User: A helix lysine, met by aspartates from both antibody chains, stands out at this site. The target is the EIIB type-2 domain of the Escherichia coli fructose-specific PTS component EIIB'BC.

Target: MKTLLIIDANLGQARAYMAKTLLGAAARKAKLEIIDNPNDAEMAIVLGDSIPNDSALNGKNVWLGDISRAVAHPELFLSEAKGHA

Starting Fv: VH: QVQLQQSGPRLVRPSQTLSLTCAISGDSITRAFVWWSWIRQSPSRGLEWLGRTSVYGGVNNEYAVSVKSRITVNPDTSRNQFTLQLNSVTPEDTALYYCARTTSYSLTDLFRYWGQGTLVTVSS VL: QSALTQPASVSGSPGQSITISCTGTSSDTLEDAFVTWYQQHPDKAPKVLLYYDDRRSSGVSSRFSGSKSGNTASLTISGLQAEDQADYHCSSDSSDEAAVFGGGTKLTVL

The predicted pose of the binder on its target:
């Protein structure tokens, strides 16, 4: 399942880096393909306060995730996201 | 097609402010999940990321540790452009300056869109 | 000093394979990070060649491949061609900065 991982700009570089690192490693184990082209994605995970109104999200299954949960339990977090698709 | 067009002076005197502008076409500076960056390149230091701005949902700026005290990156939504200001320049700031665009859709920043580059010389 | 260490230059003859290394530091290790490789021809901006350690950008020849083992990433170019003569830069995120780069490697095709 091709997925966008989107991190809200207001979360700061340290938390963004930690989330990308932990979720990237977990995604390889879960066979969840994180991609960088919204036209190819079926799902989007948003780490932030809200889901913005942007054309990159059109036609996608969008999930607003909790960054604390993502960092604490990255494999479980991605399993839940994959199950909701 | 996204295009980034740079402008600004190519010669700046020591102690002055280096100012460059990056005009955006084929995209909006307010696009969600997009970062607008400045990167410079010199023979002695190679590529250096300097800073970036994101406008959607409020202005967020992040700056490289080495220039944090001297740099400002400012978005201009009315002109669809963003600027670099680097204060108190020295000859060590002589470099080829690029603006660039990335998205937050990826596990790492991928600089896929670049301006044409501006060689700035800091000299008396 | 660059956060990532690359050899300053590498050379090879047409048809050969060459490898360019990129090594992180103890504080900015590549083991848990994702490495991007840029190719830069003279007077041009860099372009993304490989990302996520080993994925090729669209339109990039399969002669280019990437790998990472521990704190060292590698770019391998097989079947070396004259147009491969360029500068090559590795990059990753860090906890403090959106991007850090290697010092760059000049590839000369003999």
């Amino acid at each position: 399942m091709k997925t966008l991982l989107i991190i809200d700009a207001n979360l700061g570089q340290a938390r963004a880096y930690m989330a990308k690192t932990l979720l990237g490693a977990a995604a390889r184990k879960a066979k969840l393909e994180i991609i960088d082209n919204p036209n190819d994605a079926e799902m989007a995970i948003v780490l932030g306060d809200s889901i913005p109104n942007d054309s990159a999200l059109n036609g996608k299954n969008v999930w607003l995730g909790d960054i604390s949960r993502a960092v604490a339990h990255p494999e479980l977090f991605l399993s839940e996201a994959k199950g909701h698709a | 097609q996204v295009q980034l067009q740079q402008s600004g002076p190519r010669l700046v005197r020591p102690s002055q402010t280096l100012s460059l502008t990056c005009a955006i076409s084929g995209d909006s500076i307010t696009r969600a999940f997009v970062w607008w960056s400045w990167i410079r390149q010199s023979p002695s230091r190679g590529l250096e990321w300097l800073g970036r701005t994101s406008v959607y949902g409020g202005v967020n700026n992040e700056y490289a540790v080495s220039v944090k005290s001297r740099i400002t990156v400012n978005p201009d939504t009315s002109r669809n452009q963003f600027t670099l200001q680097l204060n108190s320049v020295t000859p060590e700031d002589t470099a080829l300056y690029y603006c660039a665009r990335t998205t937050s859709y990826s596990l790492t920043d991928l600089f896929r869109y670049w301006g044409q580059g501006t060689l700035v010389t800091v000299s008396s | 000093q660059s956060a990532l260490t690359q050899p300053a230059s590498v050379s090879g003859s047409p048809g050969q394979s060459i490898t360019i290394s990129c090594t992180g530091t103890s504080s900015d290790t590549l083991e848990d990070a994702f490495v991007t490789w840029y190719q830069q021809h003279p007077d041009k901006a860099p372009k993304v060649l490989l990302y996520y350690d080993d994925r090729r950008s669209s339109g990039v020849s399969s002669r280019f491949s990437g790998s990472k083992s521990g704190n060292t990433a590698s770019l391998t170019i097989s079947g070396l061609q004259a147009e491969d003569q360029a500068d090559y830069h590795c990059s990753s995120d860090s906890s403090d900065e959106a991007a850090v780069f290697g010092g760059g490697t000049k590839l000369t095709v003999l």

Reply: All structures and binding effects here are predictions, so they may be mistaken. HC and LC mark the binder's heavy and light chains, each numbered sequentially; unmarked residues are the target's.

User: What happens with aspartate in place of HC Thr108 and glutamate in place of HC Asp109, in CDR-H3?

Reply: Predicted binding is reduced, so the starting Fv remains the template. HC Asp109 forms a salt bridge with Lys20, which HC Thr108 only grazes, and neither replacement holds a steady contact. Placing a charge probably matters more than adding one, though the two effects cannot be separated.

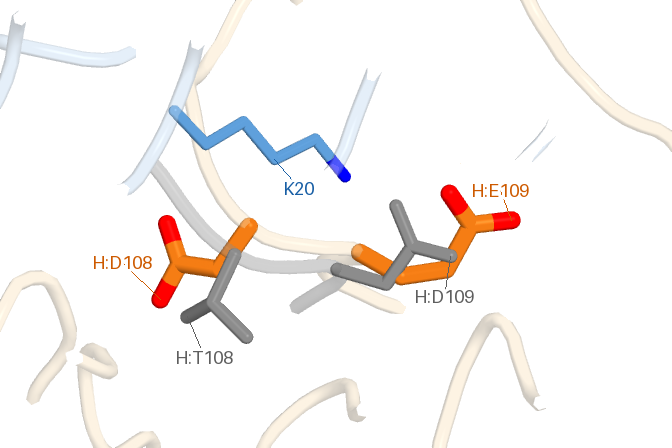
Aspartate at HC 108 and glutamate at HC 109 near Lys20, with old side chains gray, new ones orange and target residues blue. These views use one predicted model apiece and draw its polar contacts as dashes; the text goes by what most predictions agree on, which may be fewer bonds.

User: And arginine in place of HC Tyr105, valine in place of LC Ala33 and asparagine in place of LC Phe34?

Reply: The calculation strongly disfavors this variant and cannot place it reliably on the target. In the template, HC Tyr105 lies against Leu4, Ile6, Asp36, Pro38 and Ala56; in CDR-L1, LC Phe34 covers Gly24 and Arg28 while LC Ala33 brushes Tyr17. Lost aromatic packing is a plausible cause.

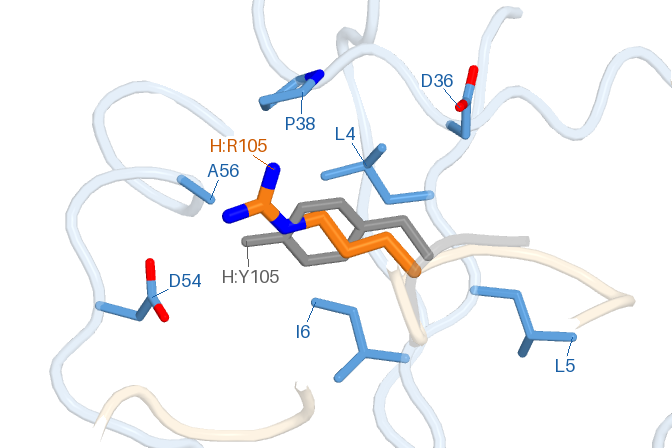
Arginine in place of HC Tyr105, with Leu4, Ile6, Asp36, Pro38 and Ala56.

User: What about serine in place of HC Thr102?

Reply: Predicted binding is slightly improved, and this becomes the template. Neither residue at this CDR-H3 position steadily touches the target. Elsewhere, HC Phe33 gains Ala56 and LC Arg55 loses its salt bridge to Glu33, which does not clearly explain the gain.

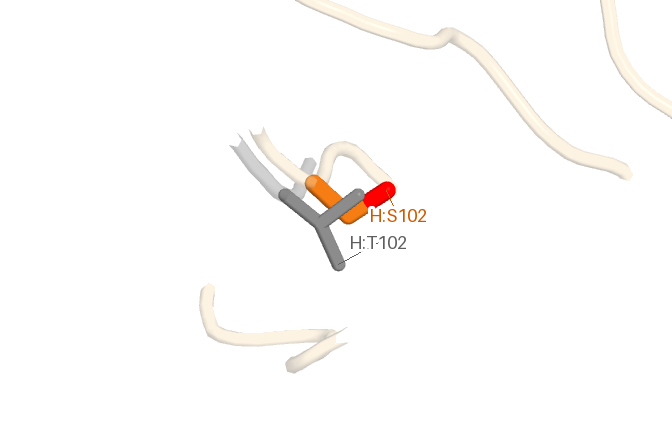
Serine in place of HC Thr102, with no target residue close enough to draw.

User: Arginine in place of LC Ser95, in CDR-L3?

Reply: Predicted binding is essentially unchanged, and the template stays. Arginine keeps the contact with Tyr17 and also reaches Ala14, but HC Asp109 loses its salt bridge to Lys20, perhaps cancelling the benefit.

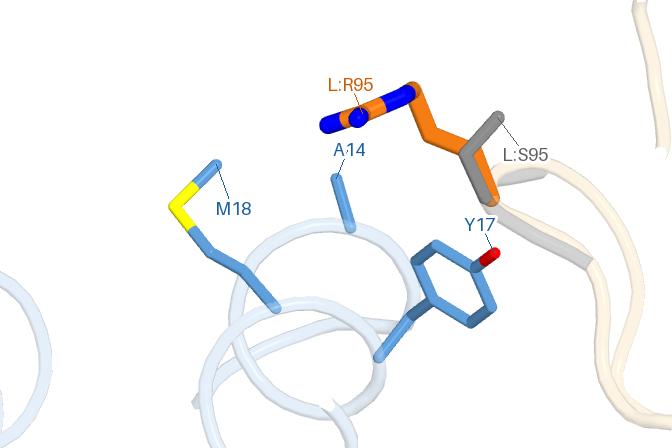
Arginine in place of LC Ser95, near Ala14, Tyr17 and Met18.

User: How does glutamate in place of LC Phe34 fare?

Reply: It is disfavored by the calculation and dropped. Ring packing against Gly24 and Arg28 gives way to a salt bridge with Arg28. That pairing may not repay the cost of stripping water from a carboxylate beside the helix.

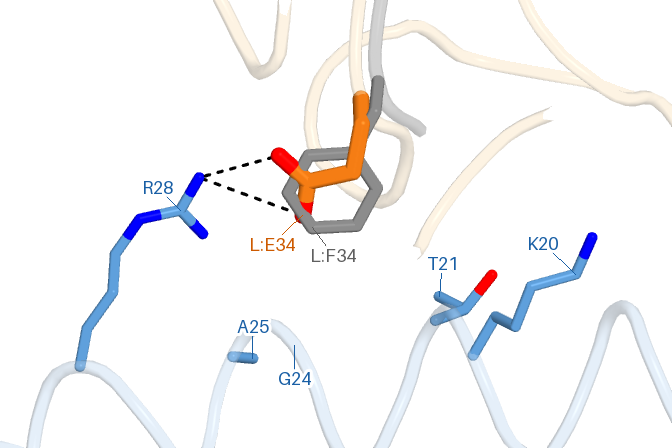
Glutamate in place of LC Phe34, near Lys20, Gly24 and Arg28.

User: What of asparagine in place of LC Asp93, valine in place of LC Ser94 and glutamine in place of LC Glu97?

Reply: Predicted binding is greatly reduced, so none is kept. LC Asp93 rests on Tyr17 and pairs with Lys20, while LC Ser94 and LC Glu97 make backbone hydrogen bonds to Gln13. Their replacements only skim the target, suggesting that together they loosen CDR-L3's hold.

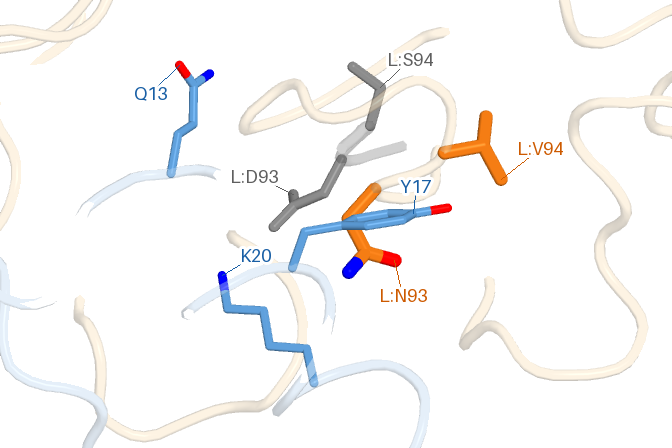
Asparagine at LC 93 and valine at LC 94, with Gln13, Tyr17 and Lys20.

User: Tryptophan in place of HC Thr108?

Reply: The calculation finds little difference, and threonine stays. The large ring lies on Lys20 and Thr21, where threonine hardly reaches, but HC Ser104 loses a backbone hydrogen bond with Ile7. The extra packing may come at the loop's expense.

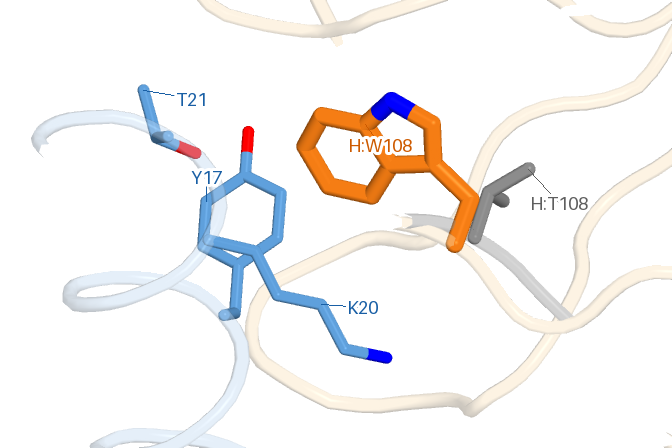
Tryptophan in place of HC Thr108, near Tyr17, Lys20 and Thr21.

User: And glutamine in place of LC Phe34 with methionine in place of LC Asp93?

Reply: Predicted binding is improved, and both enter the template. Glutamine trades packing on Gly24 and Arg28 for a hydrogen bond to the Lys20 backbone. Methionine gives up the salt bridge but lies along Tyr17 and Lys20, whose long hydrocarbon stem can accept a nonpolar neighbor. This variant alone cannot assign the credit.

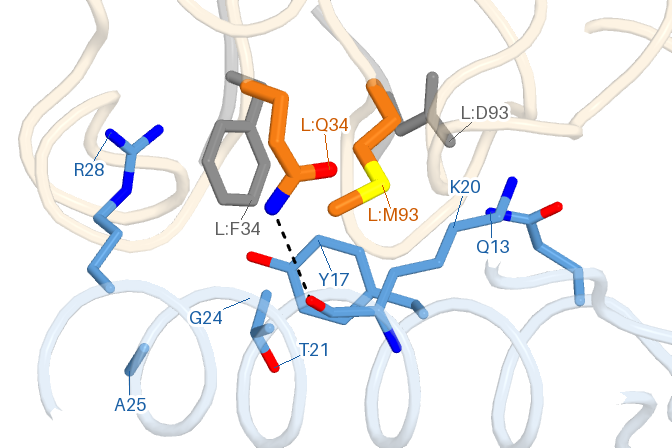
Glutamine at LC 34 and methionine at LC 93, with Tyr17, Lys20, Gly24 and Arg28.

User: Lysine in place of HC Asn60, with isoleucine in place of HC Leu107?

Reply: The pair leaves predicted binding about unchanged and is not kept. In CDR-H2, lysine firms up a faint contact with Asn10. Isoleucine preserves leucine's packing and backbone hydrogen bond with strand residue Leu5 while exchanging Ile7 for Lys20, apparently an even trade.

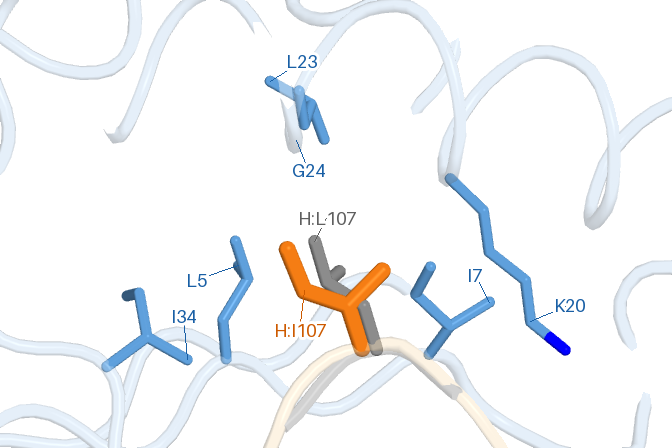
Isoleucine in place of HC Leu107, near Leu5, Ile7 and Lys20.

User: What does restoring aspartate in place of LC Met93 do?

Reply: Predicted binding is roughly unchanged, so methionine stays. Aspartate also touches Tyr17 and Lys20, and it recovers the salt bridge. Since either residue serves, LC Gln34 probably accounts for the earlier improvement. Its hydrogen bond to Lys20 disappears here, however, so that bond alone is an incomplete explanation.

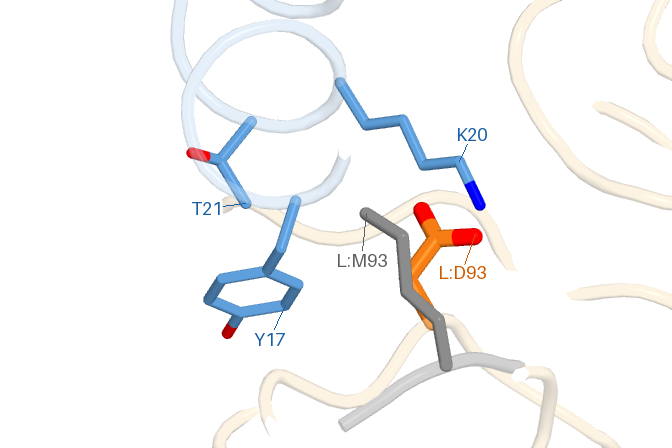
Aspartate in place of LC Met93, with Tyr17, Lys20 and Thr21.

User: How about phenylalanine in place of HC Asn60, glutamate in place of LC Asp53 and tyrosine in place of LC Ser95?

Reply: This variant is slightly favored by the calculation and becomes the template. Phenylalanine settles on Ala9 and Asn10, which asparagine only grazes; tyrosine covers Ala14 as well as Tyr17; and glutamate maintains CDR-L2's salt bridge to Arg28. The rings may help by covering small helix residues, but no substitution is isolated.

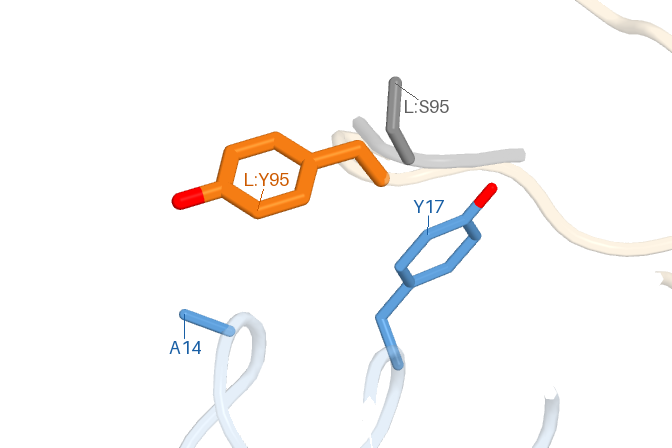
Tyrosine in place of LC Ser95, beside Ala14 and Tyr17.

User: Glutamate in place of LC Tyr95, with aspartate in place of LC Glu97?

Reply: Predicted binding is reduced, leaving the template as it is. Aspartate meets Gln13 more closely and gains a salt bridge to Lys20, but glutamate keeps only Tyr17, losing Ala14. HC Tyr105 also loses its backbone hydrogen bond with Leu5. These losses seem to outweigh the new charge pair.

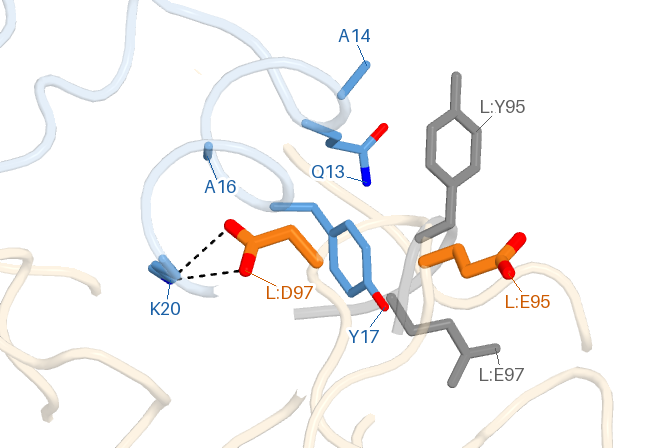
Glutamate at LC 95 and aspartate at LC 97, with Gln13, Ala14, Tyr17 and Lys20.

User: And lysine in place of HC Ala32, in CDR-H1?

Reply: The calculation disfavors it, so alanine stays. Lysine retains Pro52 and touches Asp54 without forming a salt bridge. Meanwhile HC Arg31 loses its bridge to Asp54 and HC Tyr56 leaves Pro52, suggesting that the long side chain crowds its neighbors.

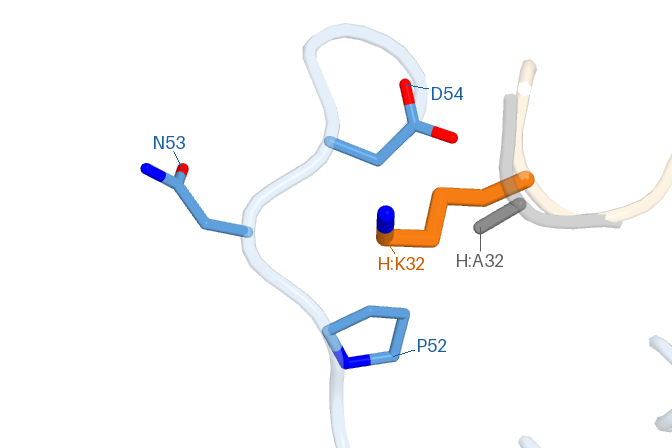
Lysine in place of HC Ala32, near Pro52, Asn53 and Asp54.

User: What about tryptophan in place of LC Ser94?

Reply: Predicted binding is sharply reduced, and serine is retained. Serine merely brushes Tyr17, whereas tryptophan makes a backbone hydrogen bond to Gln13. Across the interface, though, CDR-H1 loses contacts with Val46, Pro52 and Asp54. The bulky ring may shift how the whole Fv sits.

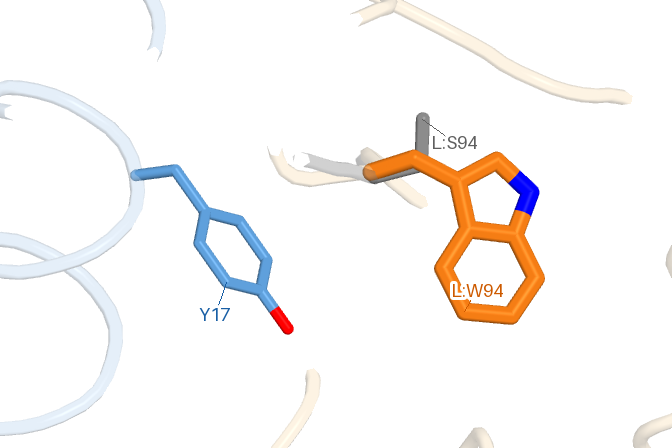
Tryptophan in place of LC Ser94, beside Tyr17.

User: Which design is best overall?

Reply: It carries HC Phe60, HC Ser102, LC Gln34, LC Glu53, LC Met93 and LC Tyr95. Its predicted binding is greatly improved over the start, and its interface is modelled with confidence.

Final Fv: VH: QVQLQQSGPRLVRPSQTLSLTCAISGDSITRAFVWWSWIRQSPSRGLEWLGRTSVYGGVFNEYAVSVKSRITVNPDTSRNQFTLQLNSVTPEDTALYYCARSTSYSLTDLFRYWGQGTLVTVSS VL: QSALTQPASVSGSPGQSITISCTGTSSDTLEDAQVTWYQQHPDKAPKVLLYYEDRRSSGVSSRFSGSKSGNTASLTISGLQAEDQADYHCSSMSYDEAAVFGGGTKLTVL

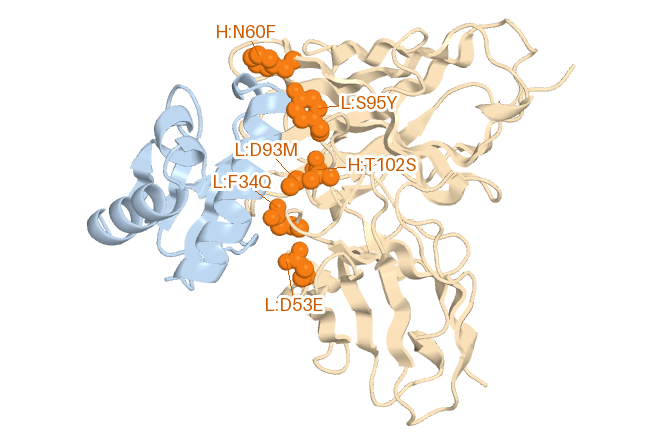
The final complex, with the target pale blue, the binder pale orange and side chains that differ from the start as orange spheres.

User: So what does this target want from a binder?

Reply: The predictions favor an aromatic core, with HC Phe33 on Ile6, Val46, Pro52 and Leu57, and HC Tyr105 on Ile6, Pro38 and Ala56. The backbones of HC Tyr105 and HC Leu107 pair with Leu5. Around them sit matched charges: HC Asp109 with Lys20, an acid at LC 53 with Arg28, HC Arg31 with Asp54 and HC Arg112 with Asp36. These roles rest mostly on modelled contacts rather than single substitutions.

The calculation prefers neutral, polar glutamine at LC 34 and accepts methionine or aspartate at LC 93. It slightly favors serine at HC 102, and rings at HC 60 and LC 95 in combination with LC Glu53. It disfavors glutamate at LC 34, lysine at HC 32 and tryptophan at LC 94, along with combinations that strip the aromatic packing or CDR-L3's polar contacts. An added salt bridge or larger side chain is worth judging by what it displaces.